Scientist: The target is a PTS EIIA type-1 domain-containing protein from Actinomycetes.

Target sequence: MFGLGKQKLDVLPPFAGEVVTVDQVPDPVFAQRMLGDGFAVRPAPGVTTVEVCAPIAGKLLKVFNTLHAFALEGEKGTEMLVHIGLETVELGGKGFEALAATGDVVEAGQPIIRVDLAVLREQGCELITPVVFTKAGQVSSVKVATGNVLDVDQKVCTATLA

Starting minibinder: MNEEVKKLLKELIEALIKSADDDAAFEAAKKLIKEAKKNGVSKDSIMMAYEFTTSPEGPKTDYAEAYKNWPPSVREVIESFDQ

Backbone model:
């Protein structure tokens, strides 16, 4: 009990944009934290391409076959999901390019998936990108620094580990 | 409203899980998924929630690939989202 203080994990945005709390995602499964607590980022309206980066250092547990999402395991066994846009599984990989693979060890801020946002916009997809802690009991609280972030090396979320 | 939607989603996932063995649960799931759609829930997010809840691998599982191995009752309810 004593001697093991609460540890904190700093989280980077997956790309530059407007950081919001997860309750602002317009899909209740995300907004009601059914998949975990976290944040989301909206790319700026004029941005046509992003490299979606690892929010923390760790190992890629899964880069999904349609490339619209990836899961990773970070320090202390934390697990995170980055879900690029909403309903983007329907694109079947169109507009996405893998830059890393399942099983890779990655650094925080390392590009994982390149996204052609023009393709997603053409298909009418919401571009808001949830970033959530998916393993039950790993995170006791999340603090999100909302607002516009231009520097992807700047932390936007601090998780307190259970 | 948000608490009502959260309850709806929990009930939907429970009904999906039971649908393979319980005709009443199957019929309830078909009704609940239409109500979820009215509340802005996507088919994609329901599939994620189902797979993450039922798979021992959870978020490590590609739910879009796992879909082909789900019970037929679950797949039928999911397909009814678009009907």
């Amino acid at each position: 009990m004593f001697g093991l203080g609460k540890q904190k994990l700093d989280v980077l945005p997956p790309f530059a944009g407007e950081v919001v709390t997860v309750d602002q995602v317009p899909d209740p499964v995300f907004a009601q934290r059914m998949l975990g607590d976290g944040f989301a980022v909206r790319p700026a309206p004029g941005v046509t391409t992003v490299e979606v980066c690892a929010p923390i250092a760790g190992k890629l547990l899964k880069v999904f076959n349609t490339l619209h999402a990836f899961a990773l395991e970070g320090e202390k066994g934390t697990e995170m999901l980055v879900h690029i846009g909403l309903e983007t599984v329907e694109l079947g990989g169109k507009g996405f390019e893998a830059l890393a693979a399942t099983g890779d060890v990655v650094e925080a801020g390392q590009p994982i998936i390149r996204v052609d946002l023009a393709v997603l916009r053409e298909q009418g997809c919401e571009l808001i990108t949830p970033v959530v802690f998916t393993k039950a009991g790993q995170v006791s609280s999340v603090k999100v620094a909302t607002g516009n972030v231009l520097d992807v090396d700047q932390k936007v979320c601090t998780a307190t580990l259970a | 409203m948000n608490e009502e939607v959260k309850k709806l989603l929990k009930e939907l996932i429970e009904a999906l899980i039971k649908s393979a063995d319980d005709d009443a649960a199957f019929e309830a799931a078909k009704k609940l998924i239409k109500e979820a759609k009215k509340n802005g829930v996507s088919k994609d997010s329901i599939m994620m929630a189902y797979e993450f809840t039922t798979s021992p691998e959870g978020p490590k599982t590609d739910y879009a690939e796992a879909y082909k191995n789900w019970p037929p009752s679950v797949r039928e309810v999911i397909e009814s989202f678009d009907q």

All structures and binding effects here are computed, not measured.

Is Y to F at binder position 63 an upgrade for binding?

Colleague: No, it's a large predicted downgrade. In helix 4, Y63 rests against the target's F64 and hydrogen-bonds to its H68. Phenylalanine keeps the packing but lacks the hydroxyl for that bond, and binder residues 59, 60 and 62 lose contacts too. The hydroxyl probably anchors this region.

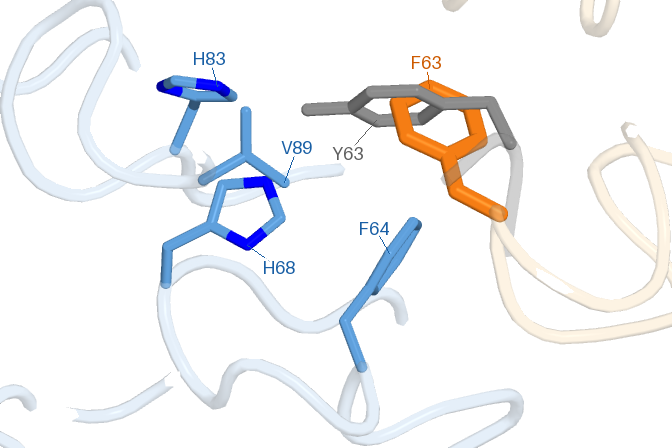
Y to F at position 63, with the old side chain gray, the new one orange, and target F64, H68, H83 and V89 blue. The close-ups each come from a single predicted structure, whose polar contacts are dashed; the text goes by what most predictions agree on, which may be fewer bonds.

Scientist: Does K to E at position 38 weaken binding?

Colleague: Yes, it's predicted to. Neither residue makes steady target contact from helix 2, though the binder's K10 loses target M34. The charge reversal may act indirectly, but the contacts don't show how.

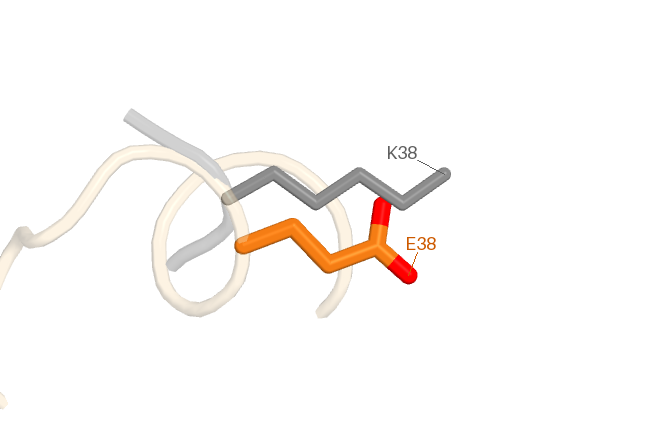
K to E at position 38, with no target residue close enough to draw.

Scientist: Would you expect N to E at position 39, with D to E at 44, to help the binder engage?

Colleague: Yes, it should help, and this becomes the best design so far. Position 39, in helix 2, only grazes target P28 either way. In helix 3, D44 hydrogen-bonds to target H83 and packs against E87 and V89. E44 keeps all that and adds bonds to H68 and the E87 backbone. Its extra reach is a plausible cause, though neither change is tested alone.

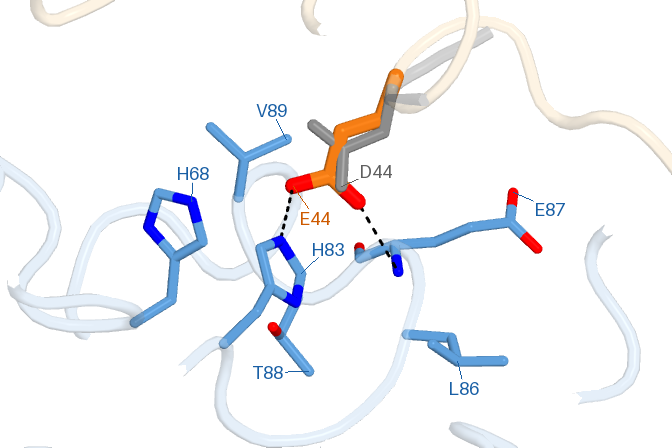
D to E at position 44, near target H68, H83, E87 and V89.

Scientist: Is the mutant with P to V at position 59 worse at binding than the best design so far?

Colleague: No, it's predicted to be better, so we keep it. In this binder loop, proline touches only target T134, while valine also meets A71 and E79. The branched side chain seems to fit more snugly against these target strands.

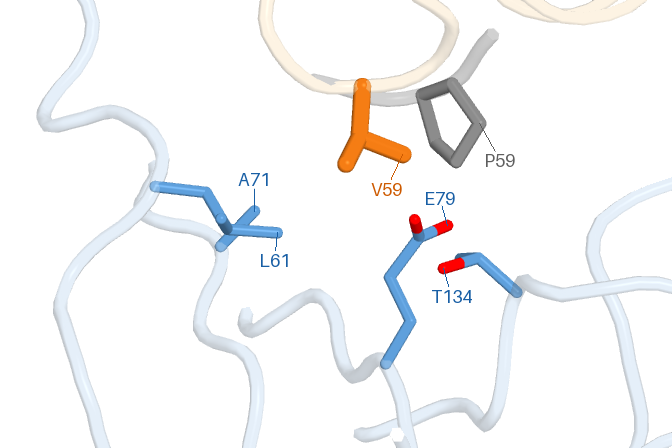
P to V at position 59, near target A71, E79 and T134.

Scientist: With K to I at position 6 and G to V at 40, does it bind less or more avidly?

Colleague: Much less avidly, by prediction. In helix 1, isoleucine lies against target Q32 as lysine does. Loop residue G40 brushes target P26, D27 and P28, while valine makes no steady contact, and the binder's L9, K10 and V41 each lose one. The loop may need glycine's flexibility, but either change could be responsible.

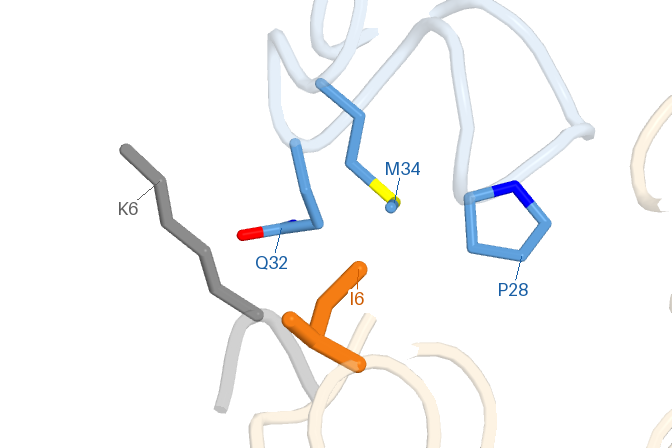
K to I at position 6, near target P28, Q32 and M34.

Scientist: If V to A at position 41 and E to A at 51 were the only differences, would binding remain the same?

Colleague: No, predicted binding increases, and both are carried forward. In the loop, alanine keeps valine's contact with target P28 but gives up V29. Position 51, in helix 3, has no steady contact either way. Elsewhere, binder D62 gains a salt bridge with target K62, and binder V59 reaches target L81. The binder may settle differently, but neither change can be credited alone.

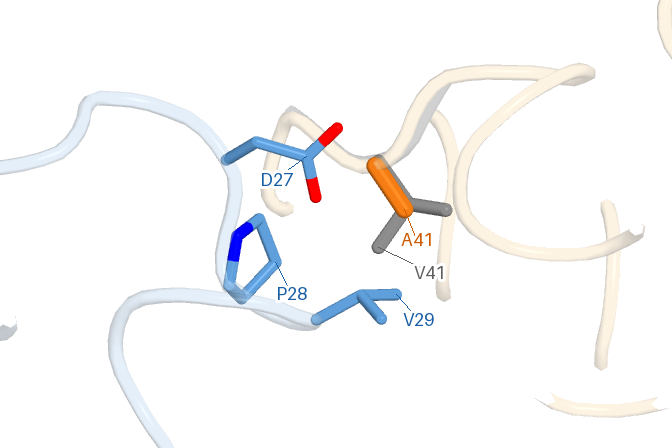
V to A at position 41, near target D27, P28 and V29.

Scientist: Is L to R at position 9, with Y to A at 63, an upgrade?

Colleague: No, the prediction is a steep downgrade. L9, in helix 1, covers the target's nonpolar P28, V29 and M34. Arginine keeps only M34 of those, turning to target R33 and bonding to its backbone. Alanine at 63 loses the tyrosine's contacts with target F64, V89 and H68. Both losses could matter.

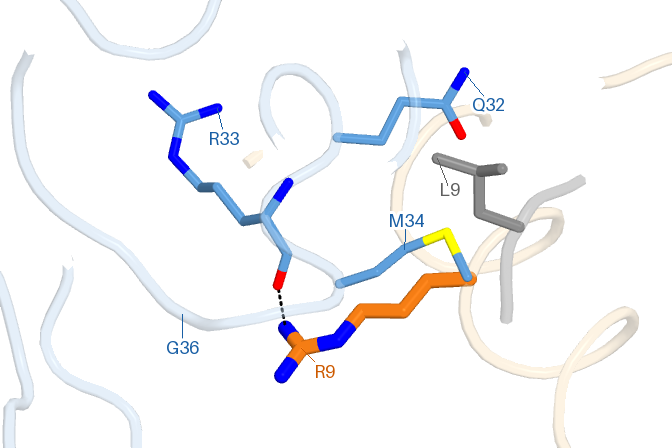
L to R at position 9, with the old binder laid onto the new pose, near target Q32, R33 and M34.

Scientist: Does M to L at position 1, with E to M at 65, weaken binding?

Colleague: No, predicted binding looks unaffected, so we keep neither. At the binder's tip, leucine packs against target Q32 and R33, which methionine only skims. In helix 4, M65 gives up glutamate's hydrogen bond to target N65. The effects may be small, or may cancel.

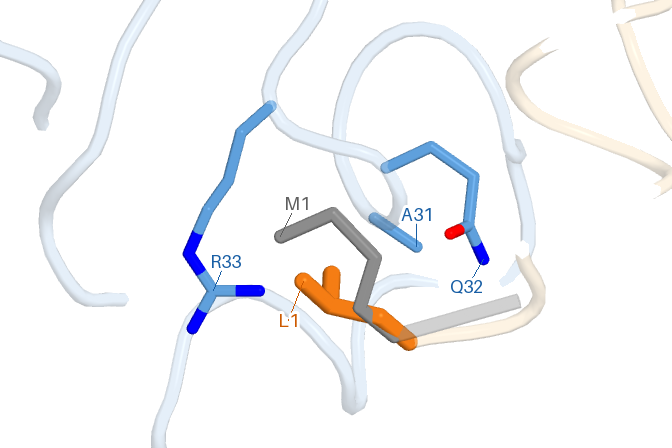
M to L at position 1, near target A31, Q32 and R33.

Scientist: Would you expect A to T at position 41, with V to P at 59, to help engagement?

Colleague: No, it should hinder it badly. T41 trades packing on target P28 for a hydrogen bond to D27, and binder L9 loses P28 and V29. Proline at 59 keeps target A71 and T134 but drops E79 and L81. That fits the earlier preference for valine, although threonine may share the blame.

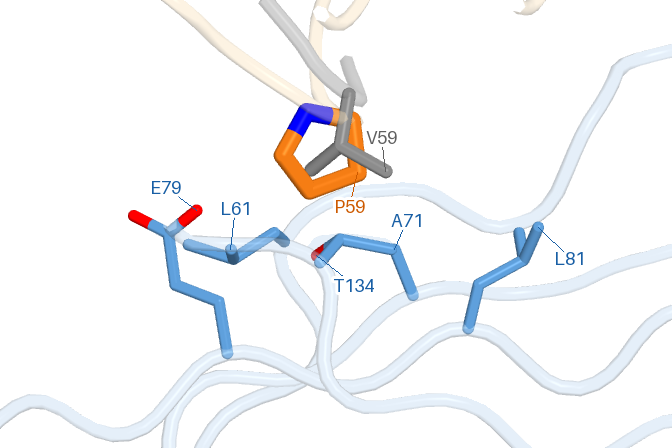
V to P at position 59, near target A71, E79, L81 and T134.

Scientist: Is the mutant with K to F at position 60 worse at binding?

Colleague: No, the predictions are comparable, and lysine stays. From this loop, both residues touch target L61 and K62, and the ring adds A71, L72 and E79. However, binder D62 loses its salt bridge with target K62, which may offset the extra packing.

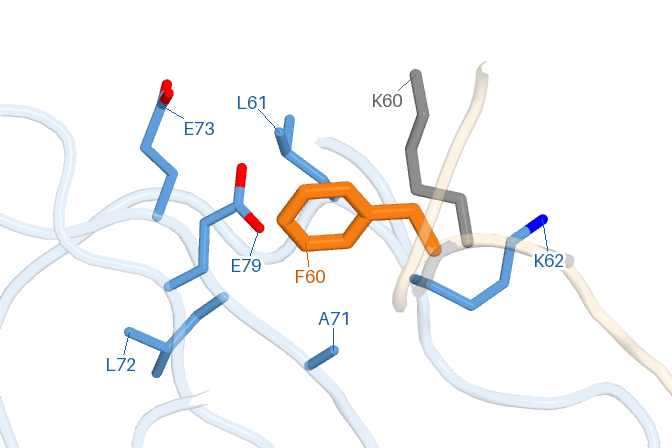
K to F at position 60, near target L61, K62, A71, L72 and E79.

Scientist: Does M to W at position 48 make it bind less or more avidly?

Colleague: Far less avidly, in the model. From helix 3, methionine nestles against target F30, L35 and H83. Tryptophan adds F64, A69, L81 and a hydrogen bond to H83, but loses F30, while binder F52 loses target F64. A rigid ring probably suits this hollow less well than a flexible chain, despite touching more.

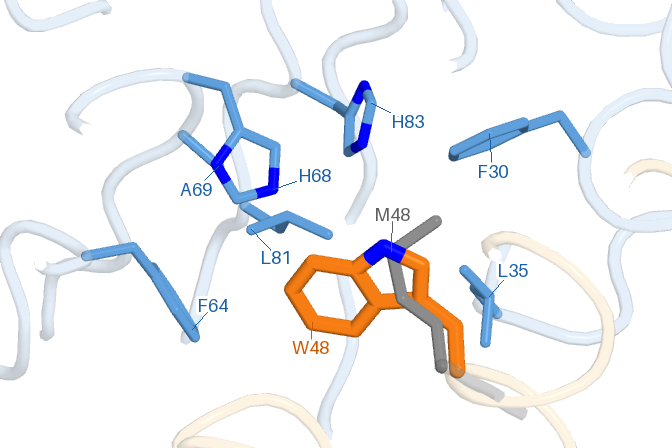
M to W at position 48, near target F30, L35, F64, L81 and H83.

Scientist: With only K to Y at position 6 and E to W at 44, would binding remain the same?

Colleague: Yes, it's predicted to stay about the same, and neither is kept. Y6 loses lysine's bond to the target's Q32 backbone but still packs there and adds M34. W44 gives up bonds to target H68, H83 and the E87 and T88 backbone, yet stays against E87 and V89 and bonds to E90. New contacts may compensate, so glutamate's bonds don't look indispensable.

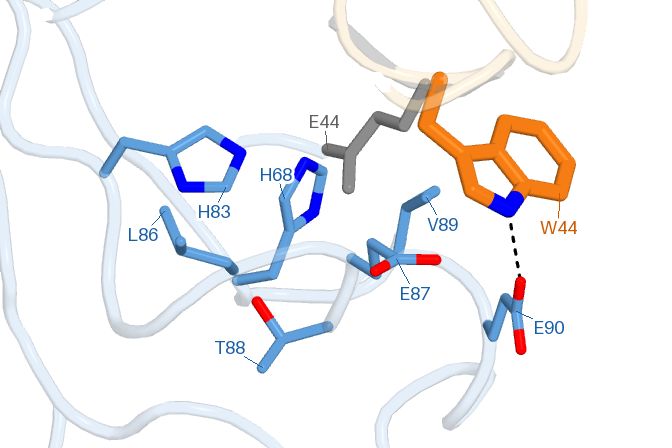
E to W at position 44, near target H68, H83, E87, V89 and E90.

Scientist: Is L to H at position 9, with M to H at 48, an upgrade?

Colleague: No, it's a major predicted downgrade. H9 keeps target P28 and M34 but loses V29. H48 keeps L35 and gains L81 but loses F30 and H83. Polar rings probably suit these greasy patches poorly, though their effects can't be separated.

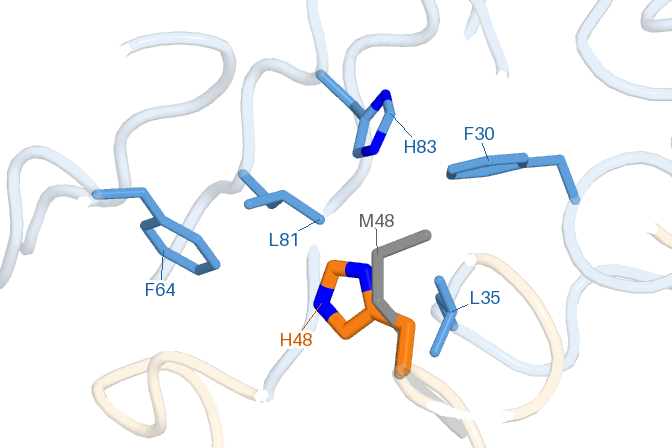
M to H at position 48, near target F30, L35, L81 and H83.

Scientist: Does N to Q at position 2, with E to S at 65, weaken binding?

Colleague: No, it looks unaffected in the prediction, and we keep neither. Near the binder's start, N2 has a backbone hydrogen bond to target Q32, which glutamine only brushes. S65 loses the bond to target N65. Both bonds seem dispensable.

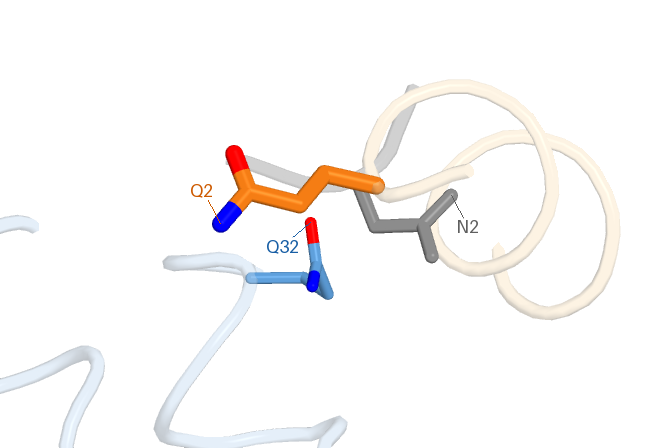
N to Q at position 2, near target Q32.

Scientist: Would you expect E to R at position 39 to help engagement?

Colleague: No, predicted engagement seems unaffected, so glutamate stays. Both residues just graze target P28 from helix 2, which may be why the charge matters little.

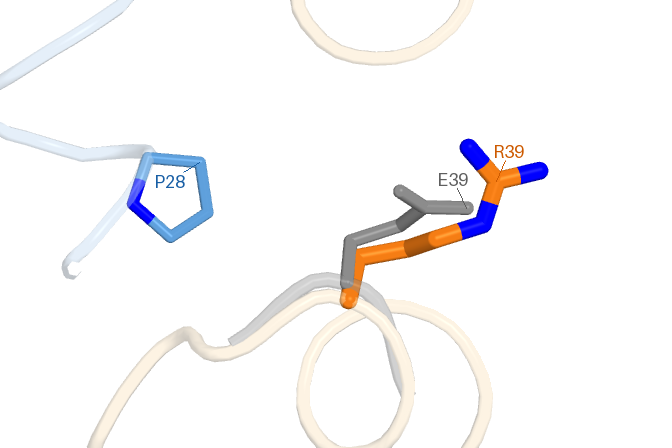
E to R at position 39, near target P28.

Scientist: Which design is best overall?

Colleague: The one with N to E at 39, V to A at 41, D to E at 44, E to A at 51 and P to V at 59. It's predicted to bind far better than the start, with a confidently modelled interface.

Final sequence: MNEEVKKLLKELIEALIKSADDDAAFEAAKKLIKEAKKEGASKESIMMAYAFTTSPEGVKTDYAEAYKNWPPSVREVIESFDQ

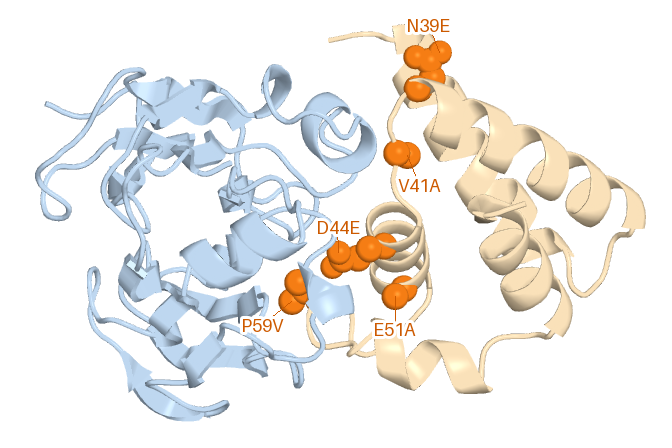
The final complex, with the target pale blue, the binder pale orange and the changed side chains as orange spheres.

Scientist: What does this target want from a binder?

Colleague: The predictions favor tyrosine at 63, with its hydroxyl on target H68, flexible methionine at 48 against target F30 and L35, and valine at 59 against the target's strands. From paired changes, they more tentatively favor leucine at 9 on target P28, V29 and M34, glycine at 40, alanine at 41, and glutamate at 44 reaching the target's histidines, though tryptophan there seems tolerated. Binder S42 and S45 also hydrogen-bond to target D27, but are untested. Positions 1, 2, 39, 60 and 65 look forgiving.

The predictions argue against removing the hydroxyl at 63, rings at 48, polar residues at 9, proline at 59 and glutamate at 38. Extra contacts alone don't ensure better predicted binding.